The target was a DUF2190 family protein, or possibly one domain of it: MAKAAYYQKADVIDYTNTGEAIGYHDVVVMGSLVGVAEEEIASNTTGAVAIVGAYSLPTDAADITVGMPVYWDASSGKAVKENSGSLPCAGVAVGASASGSVPVKLNVLSAVAG

The starting binder was an antibody Fv: VH: QVQLVQSGAEVKKPGSSVKVSCKASGGTFEGRRLSWVRQAPGQGLEWMGWILIGHDRTNYAQKFQGRVIITADESSNTAYMELNSLKSEDTAVYYCAKTLKKKKKIGGKKDFDINVIWGQGTMVTVSS VL: DIVLTQTPLSLPVSLGDQASISCRSSQSLDDINGNNNLHWYLQKPGQSPKLLIYKVSNRASGVPDRFSGSGSGTDFTLKISRVEAEDLGVYFCSQVTQSNRWTFGAGTKLELK

The predicted pose of the binder on its target:
């Protein structure tokens, strides 16, 4: 019988970057996953991307509160409150937005797919 | 400029353990990967493993699996390498090393200039 | 495990000579995208290693242009066009896997005749 085998804890994954260079703490969209680079990842190299943990993300929204879903808008480089149907969910706010940022726990699945 | 400063030299007996520290200081600490490498006298370099500081993630060379423990204290920017069940062939200089990347355009695209900073090394001598 | 074999292990030179150091891997270092994470270090007596060349042919910051790297697949070369006194020491090739594991060649000692 086919069975699952342990792979890794996956708080941080190995991501092979086929695009432009990724800077330390850049937000990385990987299909439905939203991660944060834990090192600089040059073009065509593999580096560490966190997919678990809470990270302070830039936002223009002043009214985000604990428990709200937060989406990543790569075109603006900002976390946003609204899912326009095409944005990946970064996770859930674990603190209020303040001073242009919001702490978000990554990949806490809201039940809503875009 | 980030610098890696290691703990001082140690003399150990066979069968004991050693724990070497590596503290990052003097600049912005970017990137969480840090490696340990050793060099026996007159010999080449051996990679021992890496840690992602702040995460429960390590990777060890098979030669050291079961004897090496790499840990870190993120709040103090300090990593540690502990080597157990020491033998005379473990006499070596032990280095911590970290890749630094500085943003640069290469061929008209954004990428990084790469450097690797090394700690000053810690001599561990294992003798009867 | 990947094995890196350097030749020669000792390279006696006179100042001003050209020098060439070879690194051969036990398996291709080309990744699926054609990239190689083969690097070169210089270690001077009593010092920590210093990165010279990264990803086959890129000079690290501050490395003089008399150093050049080339190669692909299993065969890689470091060249020094005119050896100067500060170039003496041990040269290591190194490769880095996708899981960021490092391996090193045994080293090539560049020394005066």
């Amino acid at each position: 019988m086919a069975k699952a085998a342990y792979y890794q804890k996956a708080d941080v994954i190995d991501y092979t970057n086929t695009g432009e260079a990724i800077g330390y703490h850049d937000v990385v969209v990987m299909g439905s996953l939203v991660g944060v680079a834990e090192e600089e990842i040059a073009s065509n190299t593999t580096g560490a991307v966190a997919i678990v943990g809470a990270y302070s993300l830039p936002t223009d929204a002043a009214d985000i509160t604990v428990g709200m879903p937060v989406y990543w808008d790569a075109s603006s480089g900002k976390a946003v409150k609204e899912n326009s149907g095409s944005l990946p969910c970064a996770g859930v706010a674990v603190g209020a937005s303040a001073s242009g940022s919001v702490p978000v726990k990554l990949n806490v699945l809201s039940a809503v797919a875009g | 400029q980030v610098q890696l400063v290691q703990s001082g030299a140690e003399v150990k007996k066979p069968g004991s353990s050693v724990k070497v520290s590596c503290k990052a200081s003097g600049g912005t600490f970017e990137g969480r990967r840090l490696s340990w490498v050793r060099q026996a006298p007159g010999q080449g370099l051996e990679w021992m493993g890496w840690i992602l500081i702040g995460h429960d993630r390590t990777n060890y060379a098979q030669k050291f699996q079961g004897r090496v423990i790499i840990t870190a204290d993120e709040s103090s920017n300090t990593a540690y390498m502990e080597l157990n069940s020491l033998k005379s062939e473990d006499t070596a200089v032990y280095y911590c090393a970290k890749t630094l990347k500085k943003k640069k355009k290469i061929g008209g695209k954004k990428d990084f200039d790469i450097n690797v900073i090394w700690g000053q090394g810690t001599m561990v001598t294992v003798s009867s | 495990d990947i094995v890196l074999t350097q030749t020669p292990l000792s390279l006696p030179v006179s100042l001003g000579d050209q020098a060439s150091i070879s690194c051969r891997s036990s398996q291709s270092l080309d990744d699926i995208n054609g990239n190689n994470n083969l690097h070169w270090y210089l270690q001077k007596p009593g010092q920590s290693p210093k990165l010279l060349i990264y990803k086959v042919s890129n000079r690290a910051s501050g490395v003089p242009d008399r150093f050049s790297g080339s190669g692909s697949g299993t065969d890689f070369t470091l060249k020094i066009s005119r050896v100067e006194a500060e170039d003496l020491g041990v040269y290591f090739c190194s490769q880095v896997t996708q899981s960021n594991r490092w391996t090193f060649g045994a080293g090539t000692k560049l020394e005066l005749k």

The site combined an acidic stretch, target E38 to E40, with nearby V12, D14, A21 to Y24 and I41 to A48. Numbering is sequential along each chain, and binder residues are marked VH or VL. All structures and binding outcomes here were computed, and none was measured.

Trial 1 combined VH G31I and F112Q and ranked far worse than the starting design. VH F112, in CDR-H3, had lain against target A21, I22, E40, I41 and A42, while VH G31 only grazed the site. The variant could not be placed reliably. Polar glutamine may suit that largely nonpolar patch poorly, though either substitution could be responsible.

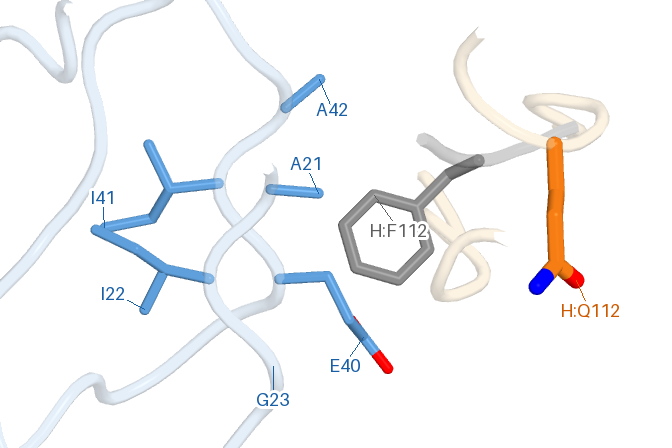
VH F112Q overlaid on the earlier pose near target A21, I22 and E40 to A42, with the old side chain gray, the new orange and the target blue. The close-ups each come from a single predicted structure, whose polar contacts are dashed; the text goes by what most predictions agree on, which may be fewer bonds.

With VH G31R, VH F112L and VL N35G, trial 2 had lower predicted affinity. The arginine reached target Y24, but the smaller leucine kept only E40 and A42 of the phenylalanine's partners. VL G35 gave up target N44, and VH R32 lost its backbone hydrogen bond to target E38.

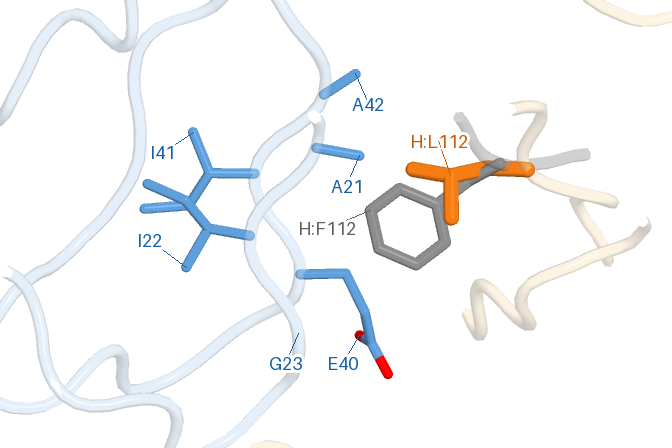
VH F112L beside target A21, I22 and E40 to A42.

Trial 3, VH E30N, R33Y and D111L, was expected to be a much weaker binder, and its pose was uncertain. VH E30 had rested on target Y24, and VH D111 was peripheral. VH R33 had formed a salt bridge with target E39, which neutral tyrosine cannot replace.

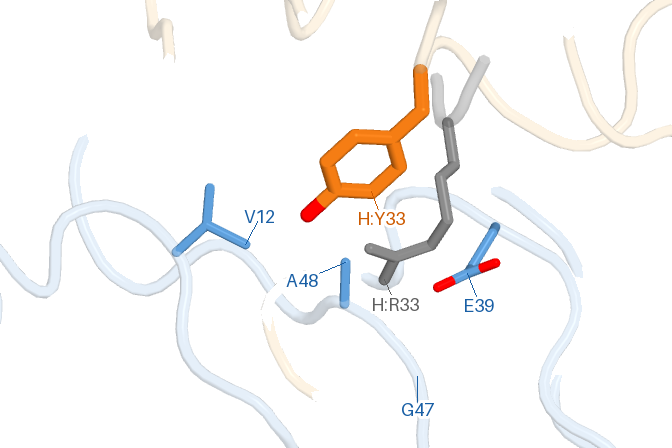
VH R33Y beside target V12, E39 and A48.

VH R33Q and L52N ranked far worse in trial 4, again without a dependable pose. The pair removed both the charge facing target E39 and a hydrophobic CDR-H2 side chain that had covered target V12 and A48. Either loss could have mattered.

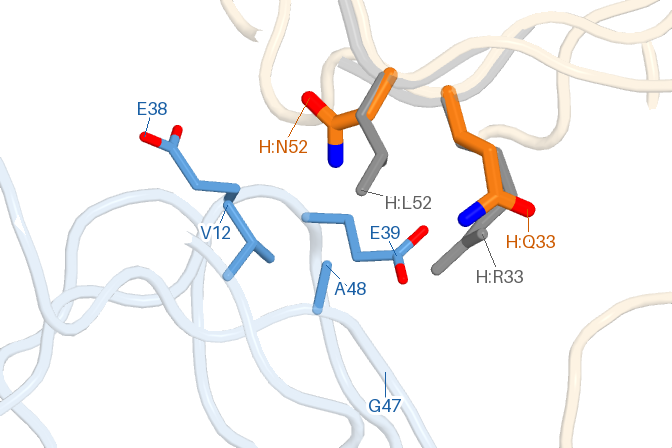
VH R33Q and L52N overlaid on the earlier pose near target V12, E39 and A48.

Trial 5 introduced VH H55N, K110I and F112E, and predicted affinity was far lower. No trustworthy complex emerged. VH H55 had touched target V12 and hydrogen-bonded to E38, whereas VH K110 only skimmed E20 and A21. Glutamate at VH 112 would bring negative charge close to target E40, a plausible source of repulsion.

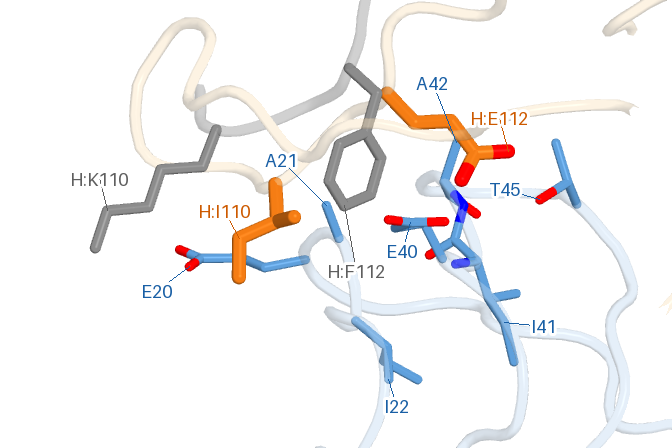
VH F112E and K110I overlaid on the earlier pose near target E20, A21 and E40.

Trial 6, VH G31F, K101Y and D113E, ranked far better and became the incumbent. The tyrosine lay against target E40, giving up the lysine's hydrogen bond to that residue's backbone. Neither VH F31 nor VH E113 made lasting contact. Nearby, VH R32 left target E38 for Y24, VH K109 met target E20, and VH K110 gained a backbone hydrogen bond to target A21. A broad ring against the glutamate's methylene groups may have helped, but the contacts do not single out a cause.

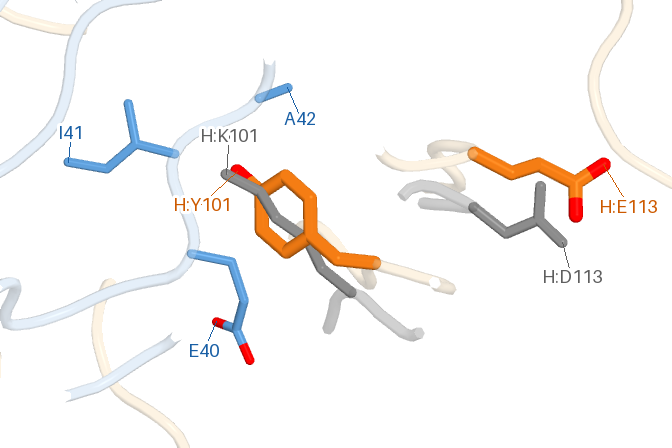
VH K101Y and D113E with target E40, I41 and A42.

VH T99K, VH K110N and VL N37Y left predicted affinity essentially unchanged in trial 7, so the incumbent stayed. VH N110 kept the backbone bond to target A21 and hydrogen-bonded to E20. VL Y37 traded a hydrogen bond to the target N44 backbone for contact with T45, and VH 99 remained out of contact.

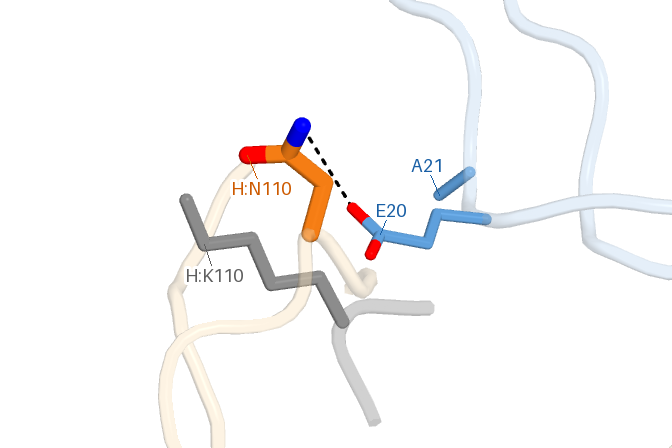
VH K110N beside target E20 and A21.

Trial 8 made VH R32K, VH H55E and VL Q98N and ranked far worse. The pose shifted. VH R32 had been salt-bridged to target E40, but the lysine merely brushed V12. VH E55 abandoned target E38, perhaps repelled by it, and hydrogen-bonded along Q8 to V12. VL N98 made a backbone bond to target T46. The new bonds apparently did not compensate for leaving the acidic stretch.

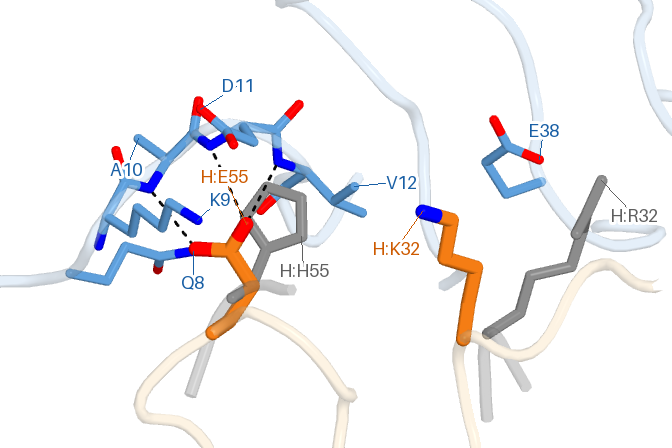
VH H55E and R32K, with the old binder overlaid on the new pose, near target Q8 to V12 and E38.

In trial 9, VH F31G and VL N100H gave higher predicted affinity and a new incumbent. With glycine restored, VH R32 regained its salt bridge and backbone hydrogen bond to target E38, while VH K109 and K110 loosened from target E20. Glycine's flexibility may let CDR-H1 settle against the acidic stretch. The histidine, in CDR-L3, kept the asparagine's hydrogen bond to the target T46 backbone. The earlier gain evidently had not required VH F31.

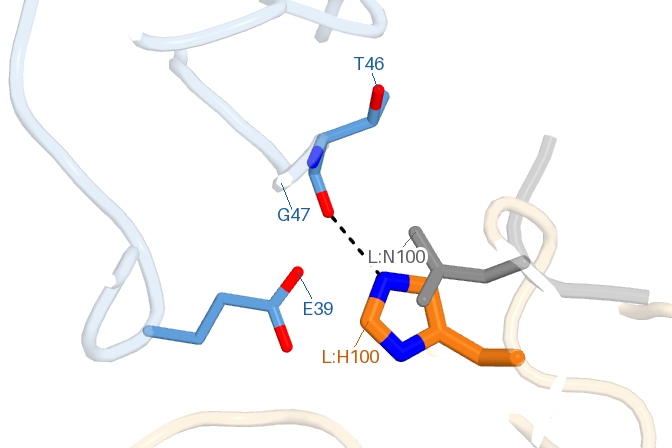
VL N100H near target E39, T46 and G47.

Trial 10, VH T28S and K110N, ranked level with the incumbent and was not kept. VH 28 stayed clear of the target, and the asparagine again hydrogen-bonded to target E20. VH E30 came close to the like-charged target E40, possibly offsetting any benefit.

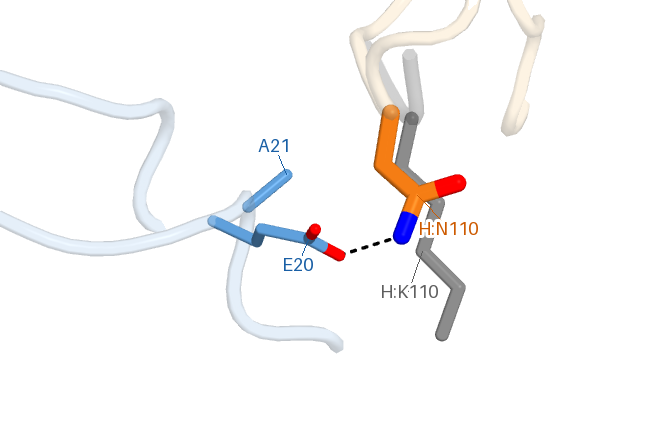
VH K110N with target E20 and A21.

VH E30W, VH R33K and VL N35L made trial 11 a much weaker binder in prediction. The lysine preserved the salt bridge to target E39, the tryptophan scarcely reached Y24 where glutamate had rested, and the leucine met T45. These modest changes do not explain so large a drop, but keeping the charge at VH 33 did not protect this combination.

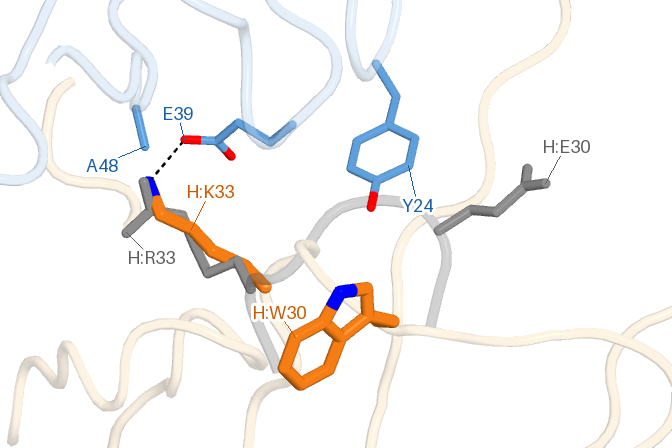
VH R33K and E30W with target Y24, E39 and A48.

Trial 12 joined VH R33Q, VH F112W and VL D31S and ranked far worse, with no reliable placement. The charge opposite target E39 was again removed, and VL D31 had only grazed target N44. Tryptophan may be too bulky for the patch around target A21 and A42, but it was not tested alone.

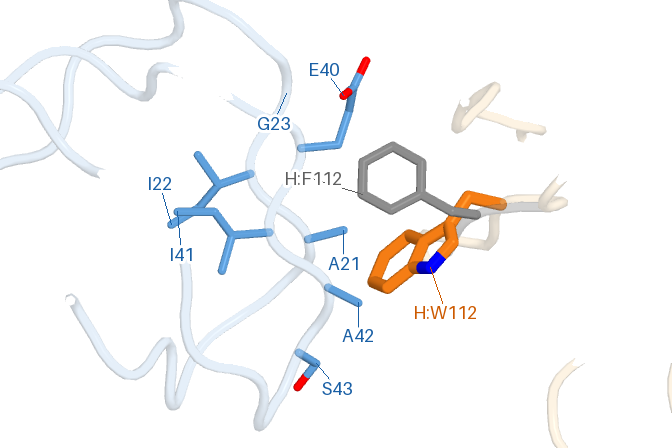
VH F112W overlaid on the earlier pose near target A21, I22 and E40 to S43.

Predicted affinity held steady with VH D56E and VL N35G in trial 13, and the incumbent remained. The substitutions removed only glancing contacts, with target K9 and with target S43 and N44 respectively, suggesting that both positions contributed little in this design.

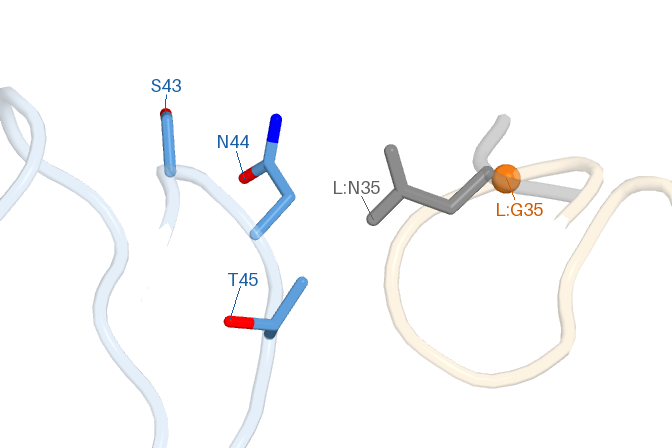
VL N35G beside target S43, N44 and T45.

For trial 14, VH R32D, VH N115D and VL Q98R, predicted affinity was far lower. Aspartate at VH 32 lost the arginine's hold on target E38, as might be expected between like charges. The pose moved, and VH H55 also lost its hydrogen bond to that glutamate. VL R98 kept a backbone bond to target T46 and reached N44, while VH 115 stayed off the interface.

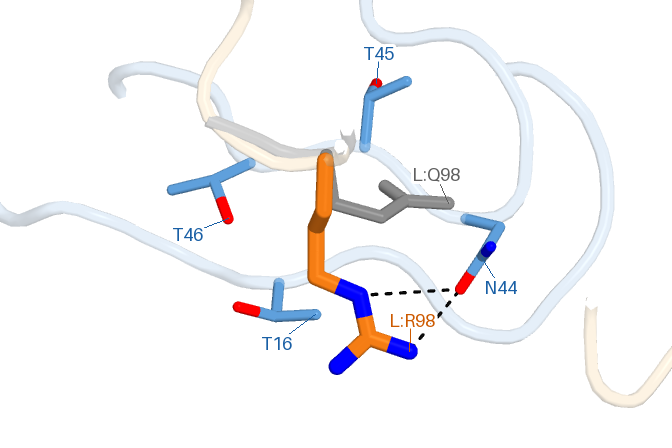
VL Q98R, with the old binder overlaid on the new pose, near target N44 to T46.

Trial 15 paired VH G31F with R32H and ranked far worse. Both rings lay against target Y24, VH E30 lost its contact there, and the salt bridge and backbone bond to target E38 vanished. Because the trial 6 design had also carried VH F31 and ranked only moderately below the incumbent, the shorter, mostly neutral histidine was the likelier main cause.

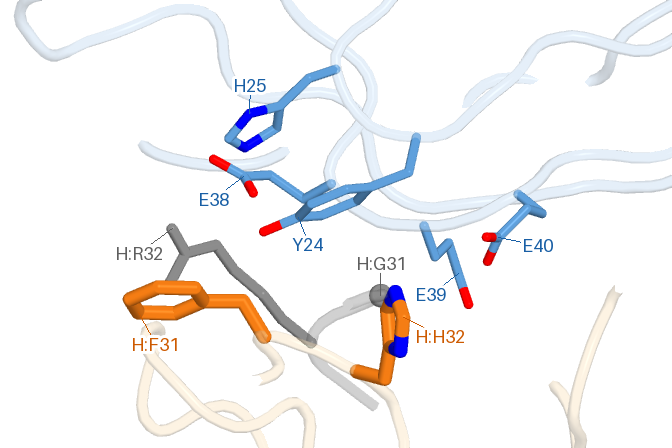
VH R32H and G31F near target Y24 and E38 to E40.

VH D111N and F112I, in trial 16, were expected to give a weaker binder. The asparagine lost only a faint contact with target A21. Isoleucine retained target A21 but let go of I22, E40 and A42, suggesting that a branched aliphatic side chain could not span the patch as the flat ring had.

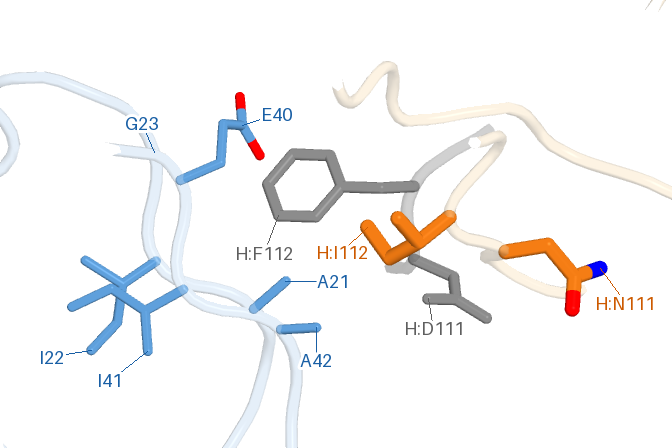
VH F112I and D111N near target A21, I22 and E40 to A42.

The best design was that of trial 9, carrying VH K101Y, VH D113E and VL N100H. It ranked far better than the start, with a confidently predicted interface: VH: QVQLVQSGAEVKKPGSSVKVSCKASGGTFEGRRLSWVRQAPGQGLEWMGWILIGHDRTNYAQKFQGRVIITADESSNTAYMELNSLKSEDTAVYYCAKTLYKKKKIGGKKDFEINVIWGQGTMVTVSS VL: DIVLTQTPLSLPVSLGDQASISCRSSQSLDDINGNNNLHWYLQKPGQSPKLLIYKVSNRASGVPDRFSGSGSGTDFTLKISRVEAEDLGVYFCSQVTQSHRWTFGAGTKLELK

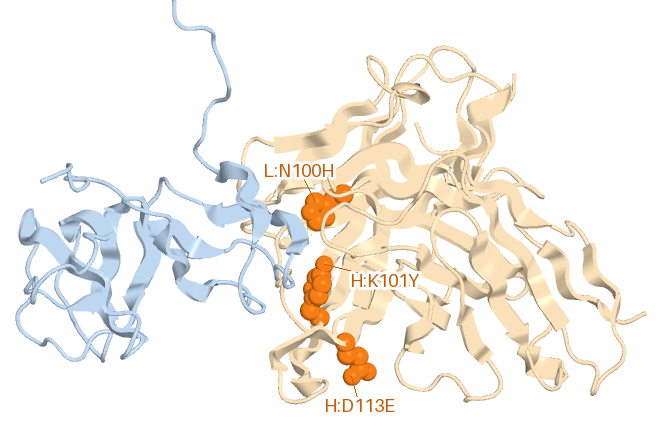
The final complex, with the target pale blue, the binder pale orange and the side chains differing from the start as orange spheres.

Against this target, the predictions favor arginines at VH 32 and 33 facing target E38 and E39, with glycine at VH 31, and phenylalanine at VH 112 across target A21, I22, E40 and A42. Every variant replacing either arginine or the phenylalanine ranked worse, though always alongside other substitutions. Tyrosine at VH 101, against target E40, belonged to the largest gain, together with VH E113.

Around this core, the favored design placed hydrophobic VH L52 on target A48, VH H55 between V12 and E38, and basic VH R57 at D14. Polar VL Q98 and H100 hydrogen-bonded to the target T46 backbone. VH 28, 56 and 110 and VL 35 appeared tolerant of the changes tried there in matched or near-level variants. The predictions discourage acidic side chains facing the glutamates, loss of either arginine, and smaller, polar or bulkier replacements for the CDR-H3 phenylalanine.